User: The target is an Ig-like domain-containing protein from Bacteroidia: MLPKFLIADNSQEAIDLVYVVHTETPRCIIQCDLDGFYSNQRIYWIDEEPLSQDDIDTLLEEAEEFYEKELDNQEDIYDEEE

The starting antibody Fv, numbered sequentially along each chain, is: VH: QVQLQESGPGLVKPSETLSLTCTVSGFEDDLYNLHWVRQAPGKGLEWLGVIFQYGRTFYNTPFTSRLTISVDTSKNQFSLKLSSVTAADTAVYYCARGDPAGLDHWGQGTLVTVSS VL: EIVLTQSPDFQSVTPKEKVTITCRASQSRSYGLHWYQQKPDQSPKLLIKHASDLLSGIPSRFSGSGSGTDFTLTINSLEAEDAATYYCQQNFRKGLTFGQGTKLEIK

Predicted complex (target, then binder):
């Protein structure tokens, strides 16, 4: 079973960008960067774009929480190098 | 090459609404991620807010009750409205944009004076 | 909430000398600190992104370093045109924070 969110990058073509992937309907890819979840943000819908702005806002809040936790976790791993 | 230009009245009376427009030209991508920043005379830079894709906005906490940022994509224009102004709102107002990180494109700024 | 504190507030400097400006963040972040130059009656101009990445067209005498909470902007061999106010800036959550500014004046 896929995690609800994944983080991805493509350092060959999009060096400064980070992507948050929402794996459940409505599926989308949220572009941002390492400055923050709302930095350079664009949403690319894989499924149809939701009609409700409240649904979009809820999804983005959940994605933001994932992004913040994941980047904090990766910083801890890199800094401590085990 | 992206160019940003602020426009609007240079004088606003206390208690009224300050209203500014930022026109974007030379744009290669969609209109997203526009910031408003102001600078009171002799003071530092103060971030006001940002507007994202689909018109989502976030405002600096002190301004949440008075500030409205909007976009008209048919005119490539962003707007700032700040209600109930006082002399403390006298400043140069900038629109600015980052692509990628940091604010690497700035308008020239427009001075707004709040005075009777 | 992130507060950026710059030091010094003002500095009178001599051309050709090395100048160092510091920015201290109230919370640690690995990157996302940026430096701007603002000359009188002009818009701010981005010099350095992500602590150390010099933007295209910025003279190589400018450099940045630091991580965590302590960041430094360095001007090697100052020129008269470098007299300006310098700001650091960092993203946090949905917004931005600027330092209070450091003004450099030519002696």
């Amino acid at each position: 079973m896929l995690p609800k969110f994944l983080i991805a990058d493509n350092s060959q073509e999009a060096i400064d960008l980070v992507y948050v992937v929402h794996t459940e309907t409505p599926r989308c890819i949220i572009q941002c960067d390492l400055d923050g979840f709302y930095s350079n943000q664009r949403i690319y819908w894989i499924d149809e774009e939701p009609l409700s702005q409240d649904d979009i806002d809820t999804l983005l809040e959940e994605a933001e929480e994932f992004y913040e936790k994941e980047l904090d976790n990766q910083e801890d791993i890199y800094d401590e190098e085990e | 090459q992206v160019q940003l230009q602020e426009s609007g009245p240079g004088l606003v009376k206390p208690s009224e609404t300050l209203s500014l427009t930022c026109t974007v030209s030379g744009f290669e991508d969609d209109l997203y991620n526009l910031h408003w920043v102001r600078q009171a005379p002799g003071k530092g830079l103060e971030w006001l807010g940002v507007i994202f894709q689909y018109g989502r906005t976030f405002y600096n906490t002190p301004f949440t009750s008075r500030l409205t940022i909007s976009v008209d994509t048919s005119k490539n224009q962003f707007s700032l409205k700040l209600s109930s102004v006082t002399a403390a709102d006298t400043a140069v107002y900038y629109c600015a944009r980052g692509d990628p990180a940091g604010l690497d494109h700035w308008g020239q700024g427009t001075l707004v004076t709040v005075s009777s | 909430e992130i507060v950026l504190t710059q030091s010094p507030d003002f500095q009178s400097v001599t051309p050709k000398e090395k100048v160092t400006i510091t920015c201290r963040a109230s919370q640690s972040r690995s990157y996302g600190l940026h430096w701007y130059q603002q000359k009188p009656d002009q818009s701010p101009k981005l010099l350095i992104k992500h602590a150390s990445d010099l933007l295209s067209g910025i003279p190589s005498r400018f450099s940045g370093s630091g991580s965590g909470t302590d960041f430094t902007l360095t001007i090697n061999s100052l020129e008269a045109e470098d007299a300006a106010t310098y700001y650091c800036q960092q993203n946090f959550r949905k917004g931005l924070t600027f330092g209070q500014g450091t003004k450099l004046e030519i002696k």

Expert: Every structure and every effect on binding here is a model's prediction, and none has been measured.

User: In the first round, is VH F52I predicted to outperform the starting design at binding?

Expert: Yes, it is predicted to outperform it, and it becomes the current lead. With F52, the Fv cannot be placed reliably on the target. With I52 it settles into a pose in which this CDR-H2 residue rests against target Y38. The smaller, branched side chain may fit beside the tyrosine more easily than a phenyl ring does.

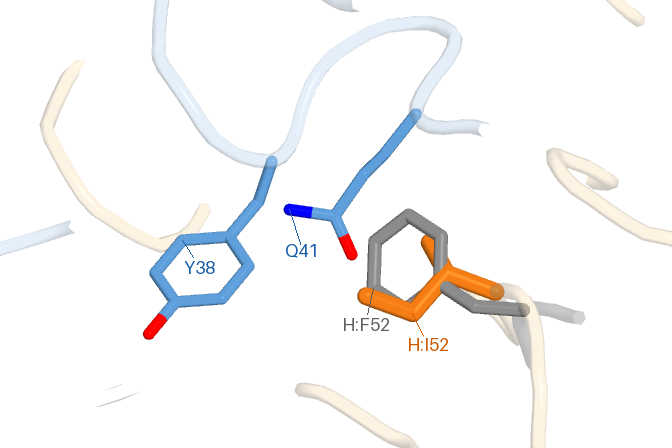
VH F52I near target Y38 and Q41, with the old side chain gray, the new one orange and target residues blue. Throughout, dashed lines are the polar contacts of just the one model drawn; a bond that most other predictions lack is treated as absent in the text.

User: Is VH Q53Y + VL N91R + VL K94R expected to hurt binding?

Expert: Yes, predicted binding suffers, so the current lead stays. In the lead, VH Q53 touches target I43 and hydrogen-bonds to its backbone. In CDR-L3, VL N91 bonds to target S39 and the backbone of D35, while VL K94 lies against target Y38. The variant has no dependable pose. Larger side chains might crowd these contacts, but no single mutation can be blamed.

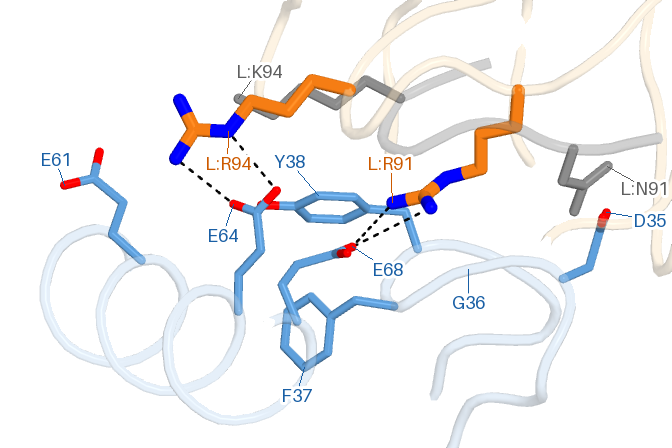
VL N91R + VL K94R with target residues including D35, Y38 and E64.

User: True or false: VH D29T + VH Y54L + VL Y31R would cost some predicted binding.

Expert: True, a great deal of predicted binding is lost. VH D29 only grazes target R42, but both tyrosines are well engaged. VH Y54 sits against target I43, E49, Q53 and I56 and hydrogen-bonds to W45 and E49. VL Y31 covers target D35, G36 and L71 and bonds to E68. Removing two residues that combine packing with hydrogen bonding plausibly explains why no convincing complex emerges.

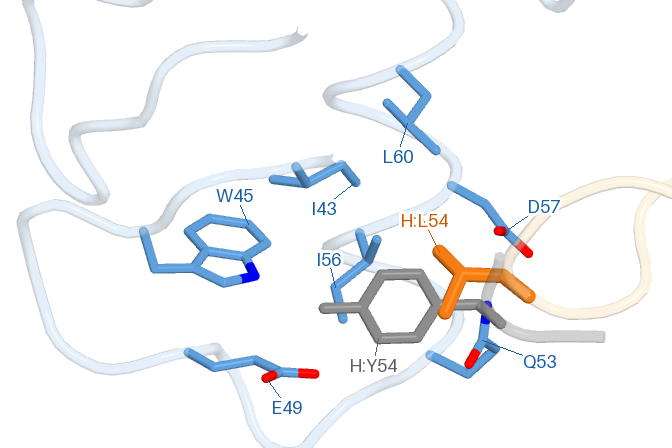
VH Y54L with target residues including I43, W45, E49 and I56.

User: Does VL H34A make the binder stickier in the model?

Expert: No, it is predicted to be far less sticky. VL H34, in CDR-L1, presses against target D35 and hydrogen-bonds to it. An alanine side chain is too short to fill that space and cannot make the bond, and the pose becomes uncertain. As a lone mutation, this suggests that the histidine is an important partner for the aspartate.

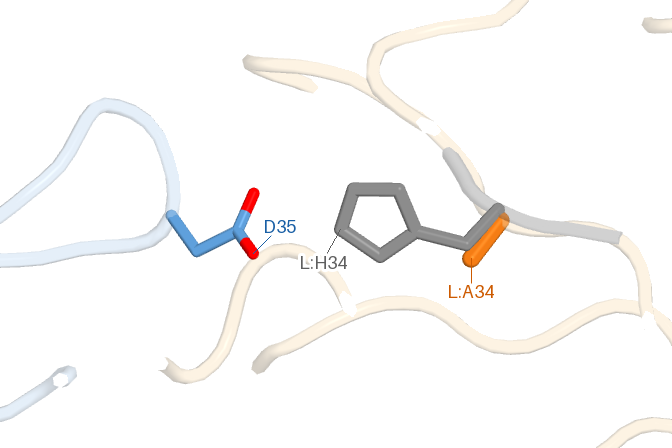
VL H34A laid onto the earlier design's pose, beside target D35.

User: Does VH D29E + VH Q53W + VL H34R improve predicted recognition of the target?

Expert: No, predicted recognition worsens sharply. The set replaces VH D29 at the fringe of target R42, VH Q53 on the backbone of target I43, and VL H34 on target D35. Arginine could in principle pair with an aspartate, but it may be too long for the histidine's place. With no trustworthy pose and three mutations together, that remains a guess.

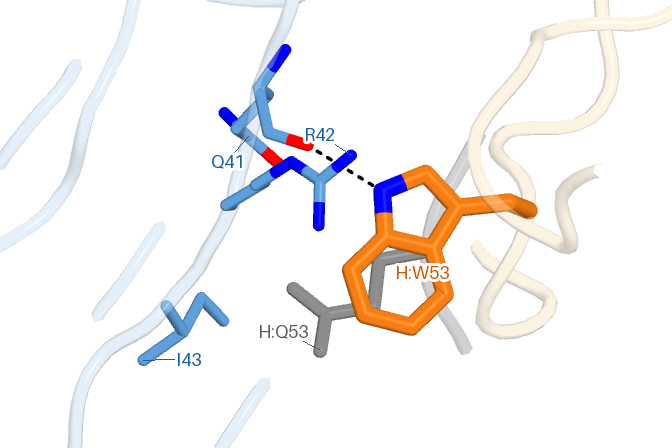
VH Q53W beside target Q41, R42 and I43.

User: Is VH N33I + VH I52F + VH Y54K likely to make the binder stickier?

Expert: No, it is expected to be far less sticky. In the current lead, VH N33 contacts target N40 and bonds to the backbone of Q41, a bond that an isoleucine side chain cannot make. The set also undoes the first round's gain beside target Y38 and removes the VH Y54 ring from target I43 and I56. Any of these could contribute, and the variant cannot be placed reliably.

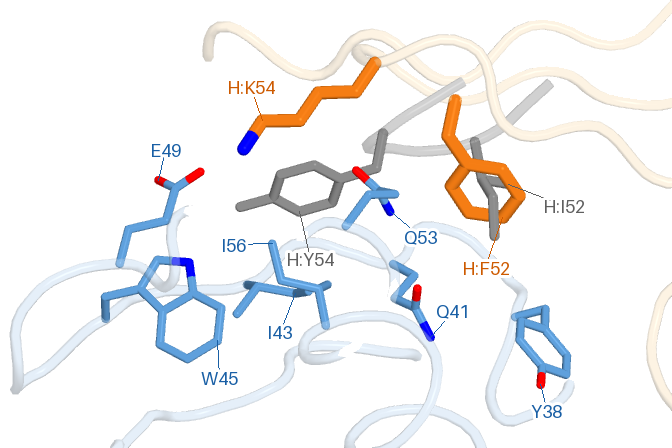
VH Y54K + VH I52F laid onto the earlier design's pose, near target Y38, I43, W45 and E49.

User: Does VH G98K outperform the current lead in modelled binding?

Expert: Yes, it is predicted to outperform it by a wide margin, and it is carried forward with VH F52I. The glycine in CDR-H3 only brushes target N40. The lysine forms salt bridges with target D33 and D35, lies along D35 and hydrogen-bonds to S39. A long, positive side chain seems well matched to this pair of acids.

Elsewhere, VH I52 loses its contact with target Y38 and VL H50 its contact with target D16, while an unfavorable approach between VL D53 and target D16 disappears.

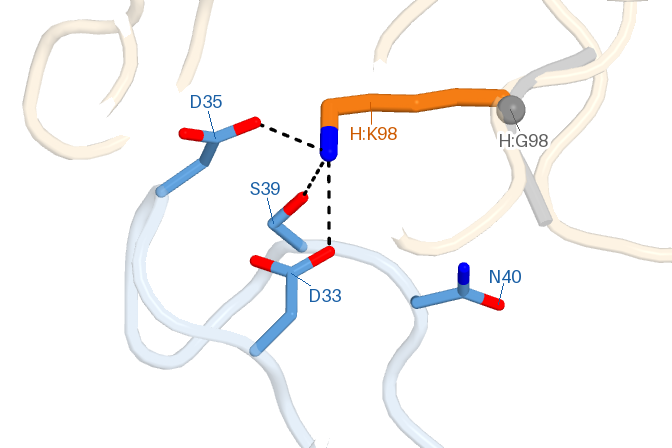
VH G98K with target D33, D35, S39 and N40.

User: Before I consider VH N33L + VH Q53E + VH R56L, does it hurt predicted binding?

Expert: Yes, predicted binding suffers badly. VH L33 still touches target N40 but loses the bond to the Q41 backbone. VH E53 keeps its contact with target R42 and its bond to the I43 backbone, but no longer packs against I43. VH L56 and VH I52 both pick up target Y38. The added hydrophobic contact apparently fails to offset the losses, though their separate costs are unknown.

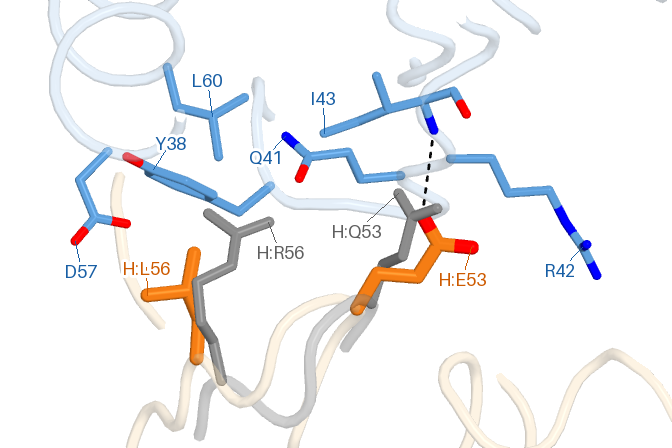
VH Q53E + VH R56L with target residues including Y38, R42 and I43.

User: True or false: VH R56W would give up some predicted binding.

Expert: True, binding is predicted to drop. VH R56 only skims target Y38, Q41, D57 and L60, whereas tryptophan settles against target I56 and L60 on a helix. Meanwhile, VL Y31 gains a hydrogen bond to target E68 and loses contact with L34. These contacts do not clearly explain the decline.

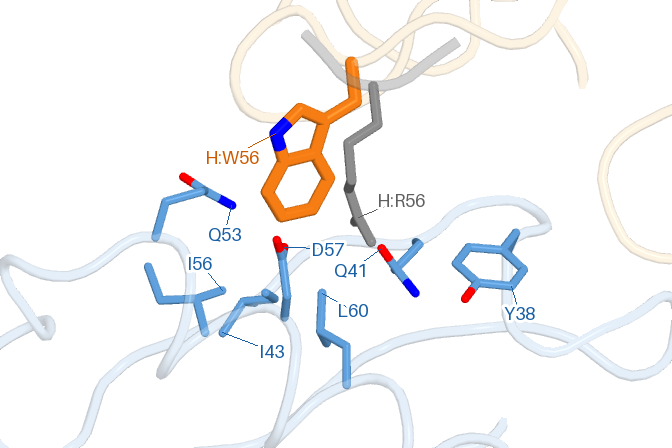
VH R56W with target residues including I56, D57 and L60.

User: Is the binder predicted to be stickier with VL G32S?

Expert: No, it is modelled as about equally sticky, and the current lead is unchanged. Glycine grazes target D35, and serine grazes both L34 and D35, while neighboring VL Y31 loses its contact with target L34. There seems to be room for a small side chain, but little for it to do.

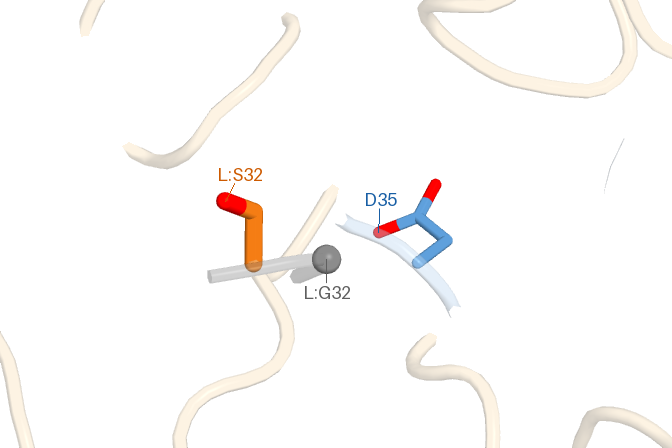
VL G32S beside target D35.

User: Does VH N33E + VH R56K + VL R93Y confer better recognition in the model?

Expert: No, predicted recognition worsens. VH E33 bonds to the backbone of target N40, giving up the asparagine's packing there and its bond to Q41. VH K56 meets target Y38. VL Y93 trades a salt bridge with target E64 for packing and hydrogen bonds with E64 and E68.

VL N91 also gains a bond to target D35, but VH K98 stops packing against that residue and VH Q53 leaves target R42. The lost salt bridge and packing may outweigh the gains, but the mutations cannot be judged separately.

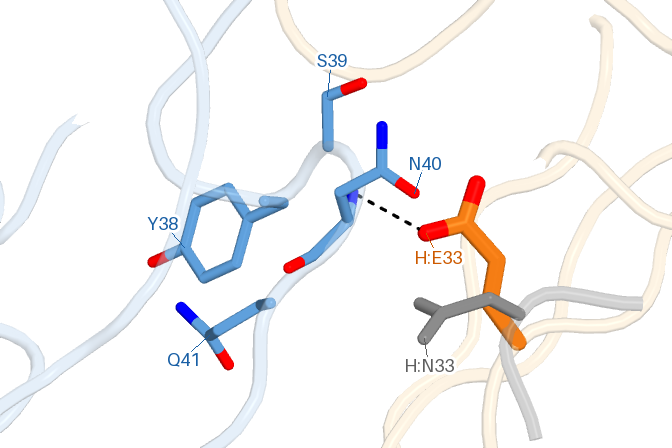
VH N33E with target Y38, S39, N40 and Q41.

User: Is VH Y54S + VL Y31R + VL R93K likely to give a stickier binder?

Expert: No, it is expected to be less sticky. VL R31 exchanges the tyrosine's contact with target L34 for a salt bridge with D72. However, VH S54 scarcely reaches target Q41 and I43, where the tyrosine engages I43, W45, E49 and I56. VL K93 loses the bridge to target E64 and only brushes E68. One new charge pair probably cannot repay all of that.

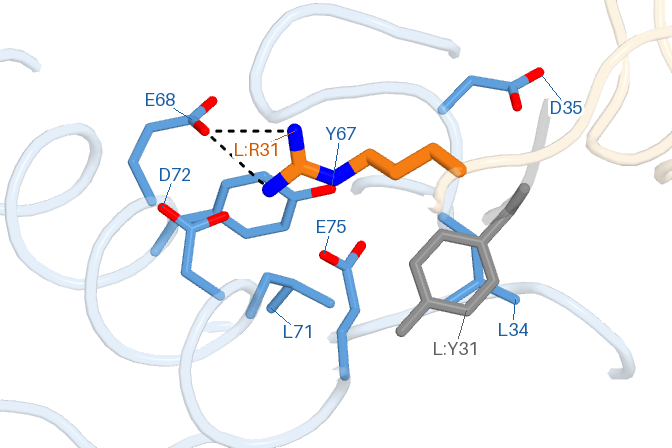
VL Y31R with target residues including L34, E68, L71 and D72.

User: Is VH N33D + VH Q53L + VL G32S predicted to outperform the current lead?

Expert: Yes, it outperforms in the prediction, and all three mutations are carried forward. VH D33 stays against target N40, bonds to that residue's backbone in place of Q41's, and adds a salt bridge with R42. VH L53 gives up a backbone hydrogen bond but lies across target Q41, R42 and I43. VL S32 again only grazes target L34 and D35.

Further contacts form between VH I52 and target Y38, VH P100 and target N40, and VL R29 and target E68. VH Y54 loses its bond to target W45 and its packing against E49, and VL Y31 leaves target L34. Since VL G32S alone is neutral, the VH pair probably supplies the gain, though neither is tried by itself.

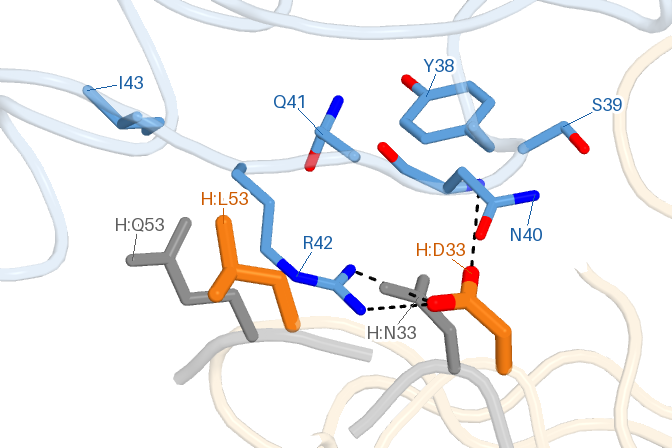
VH N33D + VH Q53L with target residues including N40, Q41, R42 and I43.

User: Would VH K98F be expected to hurt binding?

Expert: Yes, predicted binding suffers. Phenylalanine still rests on target D35, but it cannot form the salt bridges to target D33 and D35 or the hydrogen bond to S39. Nearby, VH D33 loses its packing on target N40 and its bridge to R42, and the VH D99 backbone releases target N40. VH Y54 regains contacts with target W45 and E49, and VH R56 pairs with target D57, without making up the difference. Bulk appears to be no substitute for charge here.

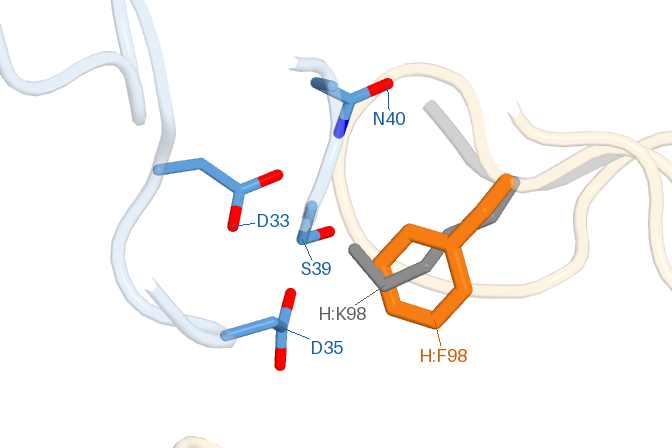
VH K98F with target D33, D35, S39 and N40.

User: True or false: VL D53T would cost the binder some predicted binding.

Expert: False; predicted binding is retained at about the same level, and the current lead stays. Neither residue at this CDR-L2 position makes a lasting contact with the target. The salt bridge from VL R29 to target E68 disappears, which suggests that it contributes little.

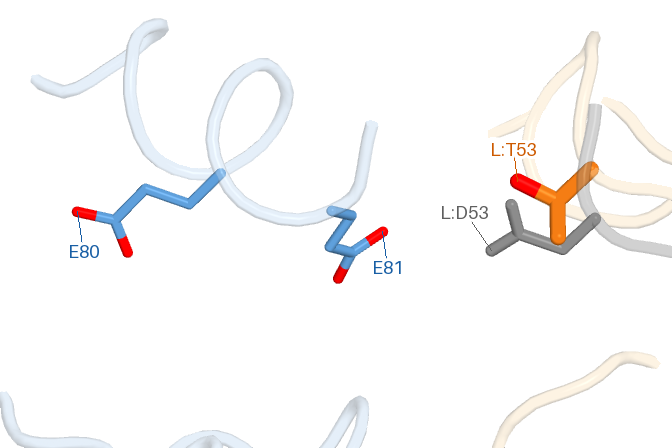
VL D53T with target E80 and E81.

User: Is VL N91G likely to make the binder stickier?

Expert: No, it is predicted to be far less sticky. VL N91 sits against target D35, and with glycine there is no reliable pose. Removing the side chain may leave a gap beside the aspartate, make CDR-L3 too flexible, or both.

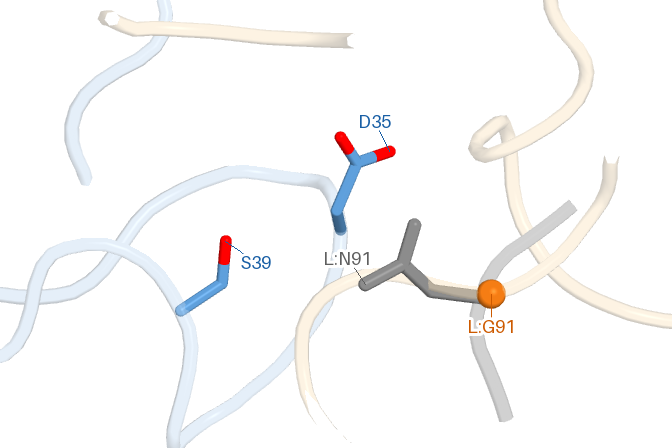
VL N91G laid onto the earlier design's pose, beside target D35 and S39.

User: Which design comes out best overall?

Expert: The lead from round thirteen, which carries VH N33D + VH F52I + VH Q53L + VH G98K + VL G32S. It is predicted to bind far better than the start, although confidence in its modelled interface is only moderate.

Its sequence is: VH: QVQLQESGPGLVKPSETLSLTCTVSGFEDDLYDLHWVRQAPGKGLEWLGVIILYGRTFYNTPFTSRLTISVDTSKNQFSLKLSSVTAADTAVYYCARKDPAGLDHWGQGTLVTVSS VL: EIVLTQSPDFQSVTPKEKVTITCRASQSRSYSLHWYQQKPDQSPKLLIKHASDLLSGIPSRFSGSGSGTDFTLTINSLEAEDAATYYCQQNFRKGLTFGQGTKLEIK

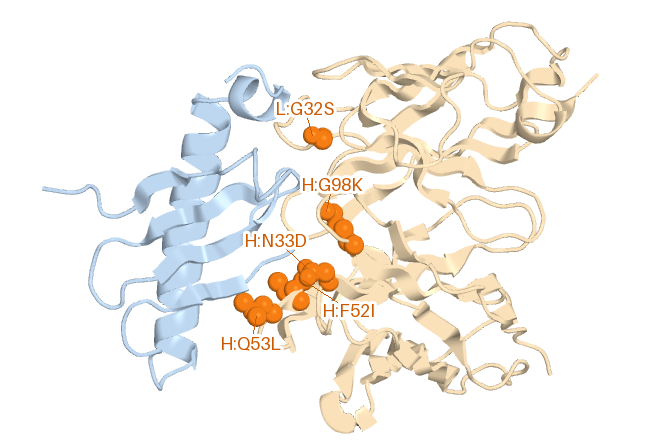
The whole final complex, with the target pale blue, the binder pale orange and side chains that differ from the start as orange spheres.

User: What does this target want from a binder?

Expert: The predictions favor surrounding target D35 with suitable partners: a lysine at VH 98 that also reaches target D33 and S39, a hydrogen-bonding histidine at VL 34 and an asparagine at VL 91.

Along target Y38 to I43, they favor isoleucine over phenylalanine at VH 52, and a short acid at VH 33 together with leucine at VH 53. Tyrosines at VH 54 and VL 31 reach the helical target residues I56 and L71, and arginine at VL 93 pairs with target E64. These three look worth keeping, though the evidence comes only from combined mutations.

The predictions argue against stripping the side chains from VL 34 or VL 91, swapping the charge at VH 98 for an aromatic ring, or putting tryptophan at VH 56, despite its extra packing. Serine at VL 32 and threonine at VL 53 are tolerated but bring no predicted gain on their own.